Tuning a nanobody against a Luteibacter DUF3077 protein

The target was a DUF3077 domain-containing protein from Luteibacter, or possibly one domain of it.

Target sequence: MNAMDEKTACPSAGTPVDDEPSIHDLLNEARLWLQYAHGVTTTLADLVHESDELDPKQLSLSLEAIAAMTQAGLERMGEAHVQWAWRGEP

Starting nanobody, numbered sequentially along the chain: QVQLVESGGGLVQPGGSLRLSCVASGFTYDPNIRVYRGWFRQAPGKEREGLSRIDMGPSGATSYSDSVKGRFTISRDNAKNTVYLQMNSLKPEDTAVYYCARAVLHRYTLPLIFYWGQGTQVTVSS

Here is the predicted structure of the unmutated complex.
Amino acid sequence: MNAMDEKTACPSAGTPVDDEPSIHDLLNEARLWLQYAHGVTTTLADLVHESDELDPKQLSLSLEAIAAMTQAGLERMGEAHVQWAWRGEP
Amino acid sequence: QVQLVESGGGLVQPGGSLRLSCVASGFTYDPNIRVYRGWFRQAPGKEREGLSRIDMGPSGATSYSDSVKGRFTISRDNAKNTVYLQMNSLKPEDTAVYYCARAVLHRYTLPLIFYWGQGTQVTVSS
């Protein structure tokens, strides 16, 4: 039966009752961002190796994208670390 | 000198309430860090237990352990550099030394750095 259907709970249902992402979820998300960064980095390296001429602006934007992906991964790892620390882990 | 000072502990009967305060001083603003403040407790013979934290950034997002969710509320007063823990419906099992904490994540480094208060005793007994 579908008792999971929430019937008109309190109208303030906008309360963030859902738990934050789990440590496992955060680490998976961090890995995903790092996989993206790795893929772009290796592809860019191949293009630089094979290319006679590179547009400096396109290269700069590619490097900024890699940095942004890496930063996103670091942020998810940081959140996981905070969550782990508050669970009383030694 | 960086300091966290707790106050508000004491003896209370079961079912009662207490409000803990934690004043922070000696910290300077740094745009490259994220700061969390919150509360832990440790009962004799038991491991330290995290209770609640608040993101000191604009969001003010809060988190609670299952053991205190619904009974304890964390809040802040940035003007006084103070974080509070309102503890309601207290039980003998809540008897412990309560510590406030400040956790710092730096944008460019991996170590999560904790600063701790000295603790305040809370005793729940008839």
């Amino acid at each position: 039966m579908n008792a999971m259907d929430e019937k008109t709970a309190c109208p303030s249902a906008g309360t963030p009752v859902d738990d934050e992402p789990s440590i496992h979820d955060l680490l998976n998300e961090a890995r995903l961002w790092l996989q993206y960064a790795h893929g772009v980095t290796t592809t860019l390296a191949d293009l630089v190796h094979e290319s006679d001429e590179l547009d400096p602006k396109q290269l700069s934007l590619s490097l900024e994208a890699i940095a942004a992906m890496t930063q996103a991964g670091l942020e998810r790892m940081g959140e996981a670390h905070v969550q782990w620390a508050w669970r009383g882990e030694p | 000198q960086v300091q966290l000072v707790e106050s508000g502990g004491g003896l209370v009967q079961p079912g009662g309430s207490l409000r803990l305060s934690c004043v922070a001083s000696g910290f300077t603003y740094d745009p490259n860090i994220r700061v969390y403040r919150g509360w832990f407790r440790q009962a004799p013979g038991k491991e330290r237990e995290g209770l609640s934290r608040i993101d000191m950034g604009p969001s003010g997002a809060t988190s609670y352990s299952d053991s205190v969710k619904g009974r304890f509320t964390i809040s802040r007063d940035n003007a006084k550099n103070t974080v509070y823990l309102q503890m309601n419906s207290l039980k003998p099992e809540d008897t412990a030394v309560y510590y406030c904490a400040r956790a710092v994540l730096h944008r460019y480094t991996l170590p999560l750095i904790f600063y701790w208060g000295q603790g305040t005793q809370v005793t729940v007994s008839s």

All structures and changes in binding described here were predicted by computer, and none was measured in the lab.

The first mutant, p.Gly38Asp/p.Arg107Gln, used the starting nanobody as its template. Gly38 in CDR1 had grazed the target's Trp86, and Arg107 in CDR3 its Gln71. Predicted affinity was far lower. The complex could not be modelled reliably, so although a new charge beside a greasy indole ring may have been costly, neither change could be singled out.

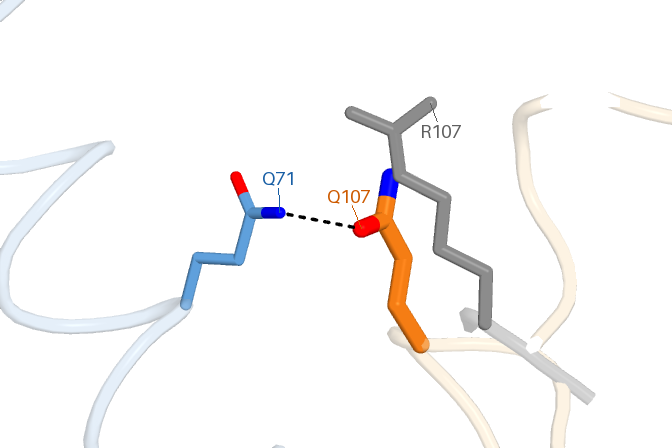
The p.Arg107Gln change near target Gln71, with the old side chain in gray, the new one in orange and the target in blue. Each close-up shows one of several predicted models, with close polar atoms joined by dashes; a bond that most other predictions lack is treated as absent in the text.

Next came p.Arg53Tyr/p.Leu112Ile. Arg53 in CDR2 had formed a salt bridge with target Glu20 and rested against the helical Val82, Gln83 and Trp86, while Leu112 in CDR3 had touched target His81 and Val82. Predicted affinity increased, and this mutant became the template. Both new residues kept the packing partners of the old, and the salt bridge disappeared. The nanobody shifted, its Tyr36 leaving target Trp86 while its Ser63 and Tyr64 backbone gained hydrogen bonds to target Arg87. An aromatic ring may suit this partly hydrophobic surface, but the two changes were not tested apart.

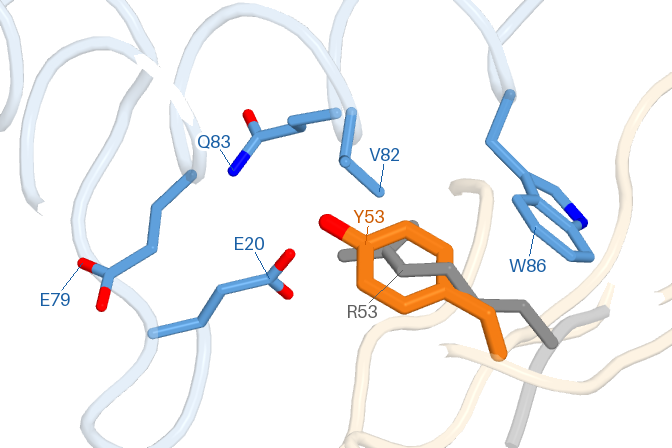
The p.Arg53Tyr change with target Glu20, Glu79, Val82, Gln83 and Trp86.

The change p.Ala103Leu enlarged a CDR3 residue whose methyl group lay against target Trp86. It was computed to be strongly unfavorable. Leucine reached target Val82 as well as Trp86, but the binder's Ser63 lost its hydrogen bond to target Arg87. The extra bulk probably disturbed the fit around the tryptophan.

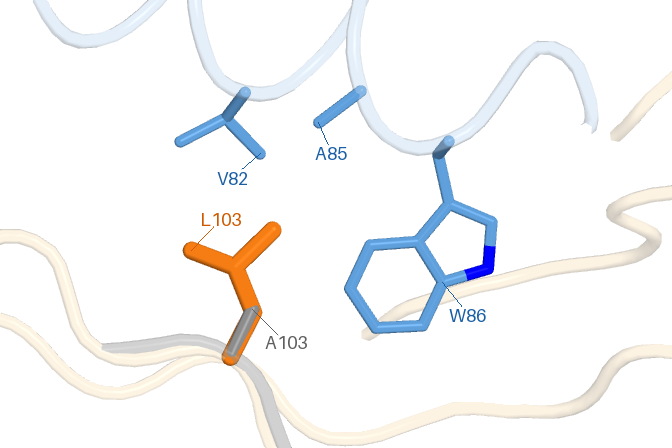
The p.Ala103Leu change with target Val82, Ala85 and Trp86, the old binder overlaid on the new pose.

In p.Ile33Thr/p.Arg37Met, both changes fell in CDR1, where Ile33 had no lasting contact with the target and Arg37 only brushed its Trp86. Predicted affinity was essentially unchanged, and the template was kept. Threonine and methionine were just as peripheral as the residues they replaced, which likely explains the indifference.

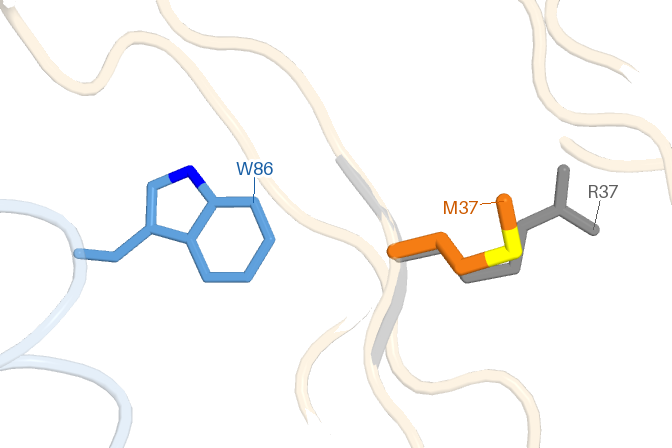
The p.Arg37Met change beside target Trp86.

The change p.Arg37Met was then made alone, removing the positive charge from that marginal neighbor of target Trp86. The mutant performed like the template in silico and was set aside. Methionine made the same glancing contact, suggesting that the charge mattered little and that p.Ile33Thr had not been masking an effect.

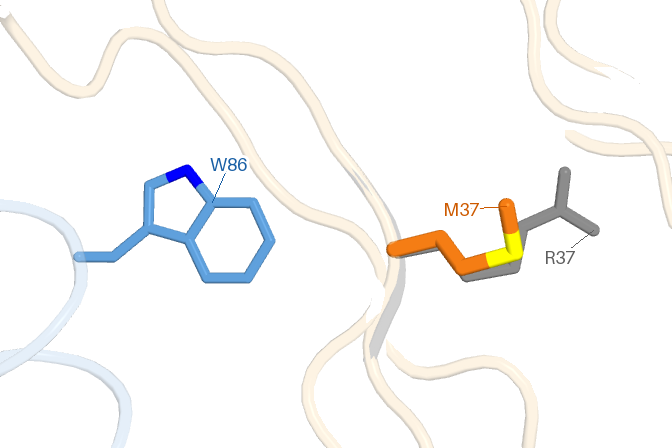
The p.Arg37Met change and target Trp86, with the old binder overlaid on the new pose.

The mutant p.Ala103Arg/p.Ile112Phe enlarged two CDR3 residues, the alanine against target Trp86 and the isoleucine against target His81 and Val82. It was a far poorer predicted binder. No trustworthy binding arrangement emerged. Crowding at position 103 would fit the leucine result, though the phenylalanine may also have contributed.

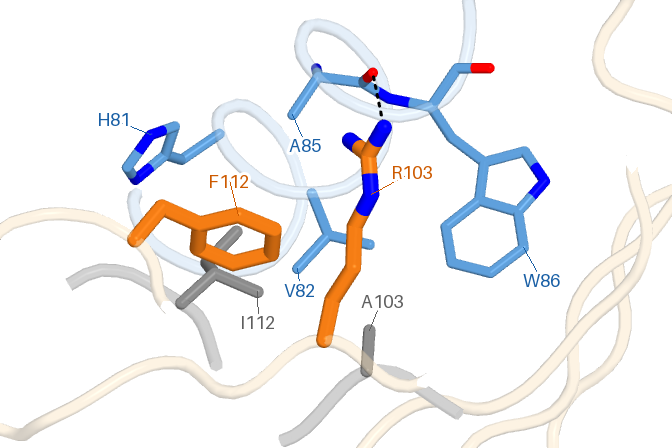
The p.Ala103Arg/p.Ile112Phe changes with target His81, Val82, Ala85 and Trp86.

With p.Tyr53Phe, the CDR2 ring lying across target Val82, Gln83 and Trp86 shed its hydroxyl group. Predicted affinity decreased. Phenylalanine touched the same residues, so the contacts did not explain the drop, although a polar tip may be useful at this partly polar site.

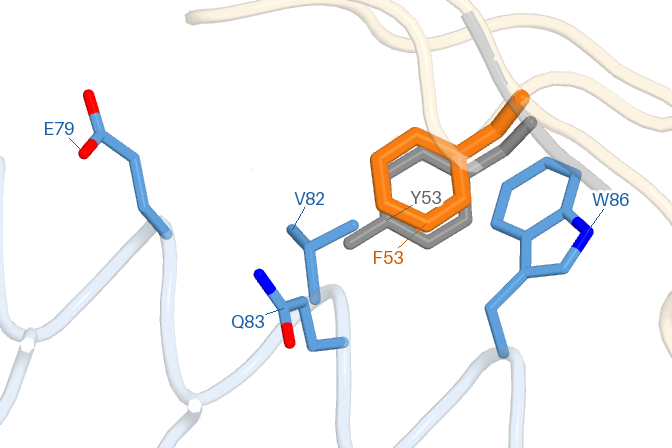
The p.Tyr53Phe change with target Glu79, Val82, Gln83 and Trp86.

Another CDR3 pair, p.Ala101Tyr/p.Leu105Val, replaced an alanine that met target Trp86 and a leucine that covered target Gly78 and Val82. The mutant underperformed badly in silico. It could not be placed on the target with confidence. Tyrosine may have crowded the tryptophan, or the shorter valine may have failed to reach the helix.

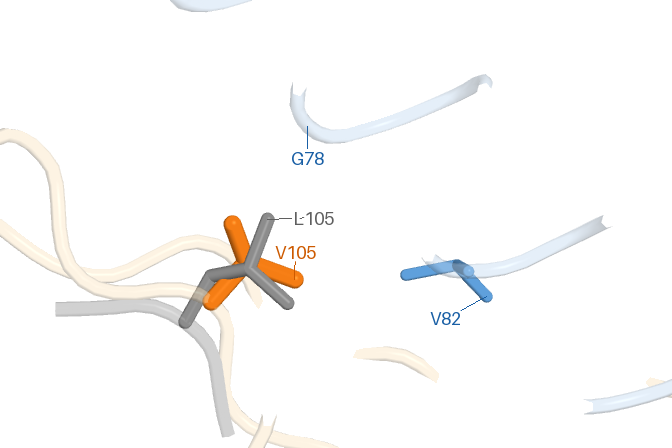
The p.Leu105Val change with target Gly78 and Val82.

The change p.Ala103Phe put an aromatic ring where alanine had met target Trp86. Predicted affinity decreased sharply, and no dependable model of the complex was obtained. Aromatic rings can stack well, but they need room, and this position apparently offered too little.

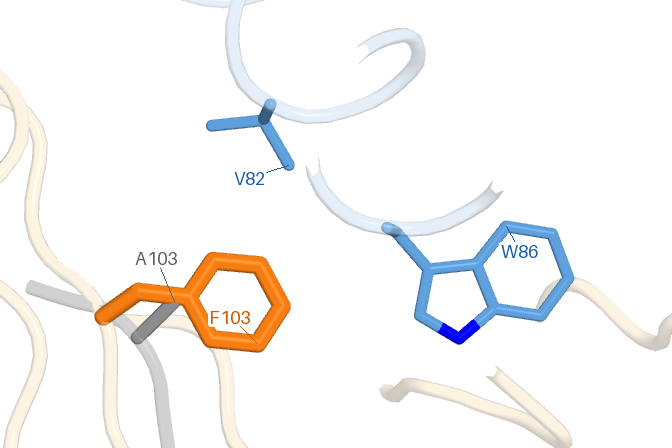
The p.Ala103Phe change with target Val82 and Trp86.

Back in CDR1, p.Arg37Lys exchanged one positive residue for another at the fringe of target Trp86. The change was computed to be neutral and was not kept. Lysine still only skimmed the tryptophan, and the binder's Asp55 came near the similarly charged target Glu79 without evident net cost.

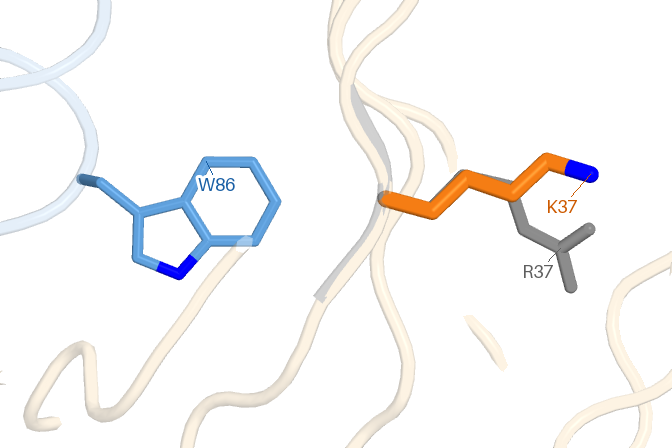
The p.Arg37Lys change and target Trp86, with the old binder overlaid on the new pose.

The change p.Phe114Val shrank a CDR3 side chain that had leaned on target Ala85 and Trp86. The result was a poorer predicted binder. Valine made no consistent contact, and the binder's Leu105 lost touch with target Val82. A new backbone hydrogen bond between binder Leu110 and target His81 apparently could not make up for the missing hydrophobic cover.

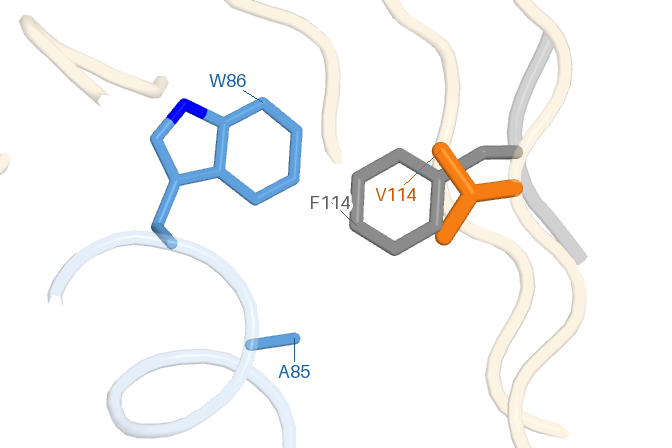
The p.Phe114Val change with target Ala85 and Trp86.

In p.Ala103Val, the alanine facing target Trp86 gained two methyl groups. Predicted affinity was much lower. Valine still touched the tryptophan and the binder's Arg107 now met target Gln71, but its Tyr53 came away from target Val82 and Gln83. Even this modest enlargement seemed to unseat another part of the interface.

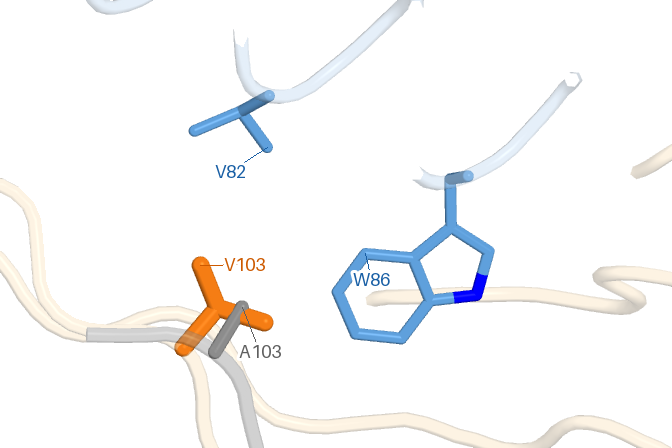
The p.Ala103Val change with target Val82 and Trp86.

The change p.Pro111Glu replaced a CDR3 proline that had no persistent contact with the target. This mutant outperformed the template in silico and took its place. Glutamate made no stable contact either, but its neighbors in the loop did: Arg107 gained a salt bridge to target Glu75, and Leu110 settled against target Leu74 and Met77. Proline restricts the backbone, so replacing it may have let the loop lie along more of the helix, though a role for the new charge could not be excluded.

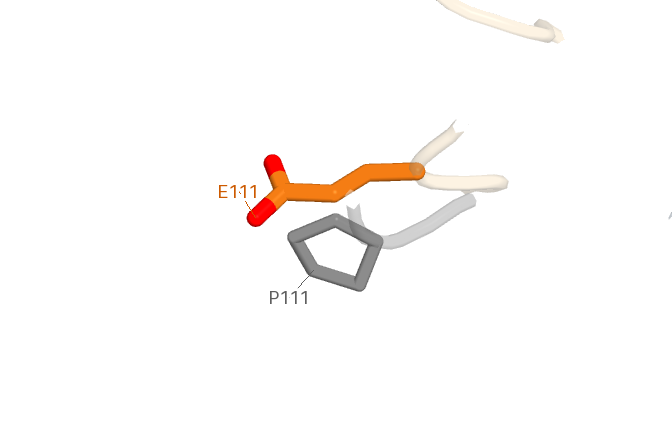
The p.Pro111Glu change, with no target residue close enough to draw.

On the new template, p.Ile112Glu/p.Phe114Met altered the isoleucine against target His81 and Val82 and the phenylalanine against target Ala85 and Trp86. The pair was computed to be unfavorable. Glu112 touched and hydrogen-bonded to His81 but left Val82, and Met114 kept only Trp86. The binder's Leu105 moved from Val82 to His81, and its Arg107 lost the salt bridge, although its Arg34 drew away from the like-charged target Arg76. Thinner hydrophobic packing was a plausible cause, with the share of each change unknown.

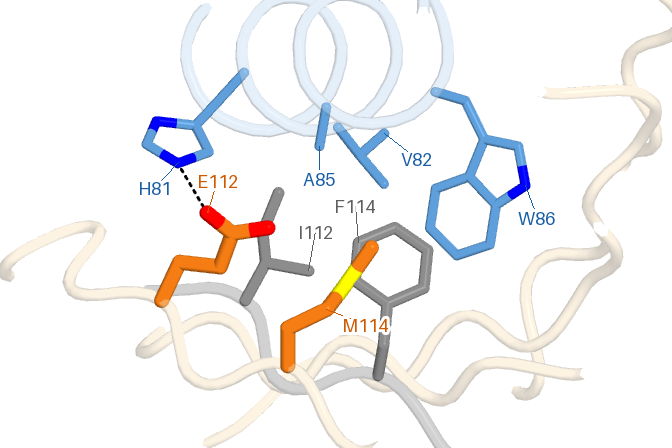
The p.Ile112Glu/p.Phe114Met changes with target His81, Val82, Ala85 and Trp86.

In CDR2, p.Thr62His replaced a residue in faint contact with target Glu20. Predicted affinity stayed about level, so the template stood. Histidine engaged the glutamate no more closely, probably because the position lay at the rim of the interface.

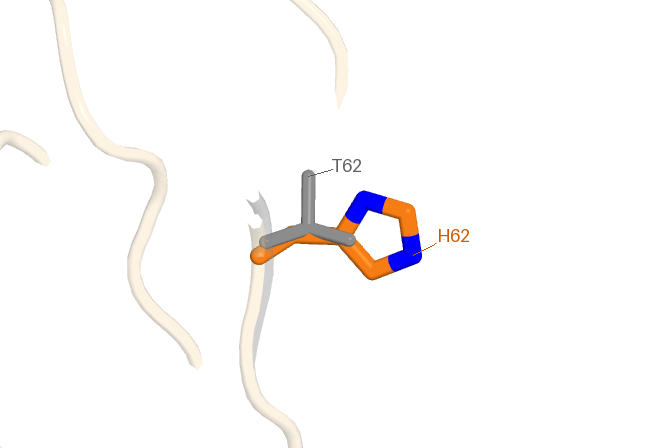
The p.Thr62His change, with no target residue near enough to show.

The change p.Arg37Val substituted a short, branched side chain for the arginine that grazed target Trp86. Predicted affinity was much the same, and the change was dropped. Valine kept the light contact, as methionine and lysine had, suggesting that it depended little on the side chain.

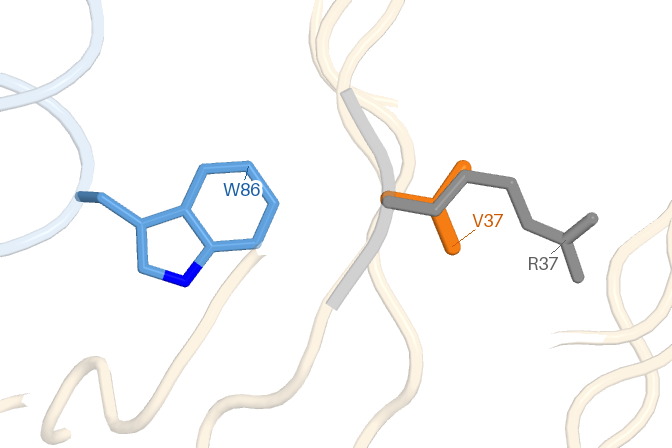
The p.Arg37Val change beside target Trp86.

The best design overall carried p.Arg53Tyr/p.Pro111Glu/p.Leu112Ile. Its predicted affinity was far higher than that of the starting nanobody, and its interface was modelled with moderate confidence.

Final sequence: QVQLVESGGGLVQPGGSLRLSCVASGFTYDPNIRVYRGWFRQAPGKEREGLSYIDMGPSGATSYSDSVKGRFTISRDNAKNTVYLQMNSLKPEDTAVYYCARAVLHRYTLEIIFYWGQGTQVTVSS

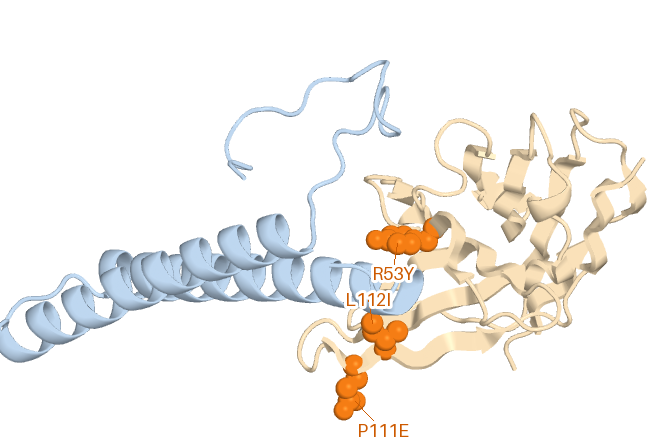
The final complex, with the target in pale blue, the binder in pale orange and the side chains that differ from the start as orange spheres.

The predictions favored a binder that fitted closely around target Trp86 and Val82. On the nanobody, Phe40, Ala101, Ala103 and Phe114 surrounded the tryptophan, supported by backbone hydrogen bonds from Trp39 and Ser52. Tyr36, Leu105 and Ile112 covered the valine, and Tyr53 spanned both. Position 103 did best with tiny alanine, 114 with a large aromatic ring, and 53 with tyrosine over phenylalanine. Glutamate in place of proline at 111 was favored, apparently because it extended CDR3's reach over target Leu74, Glu75 and Met77. Polar links completed the modelled interface, from binder Arg34 to target Glu79, Arg107 to Glu75, and Ser63 to Glu20 and Arg87.

The substitutions tried at binder positions 33, 37 and 62 made little computed difference. The predictions argued most clearly against added bulk at 103 and against stripping hydrophobic cover from the target's Val82, Ala85 and Trp86. From paired changes only, they also cautioned against an acid at binder position 38 or 112, a large ring at 101 or a shorter side chain at 105.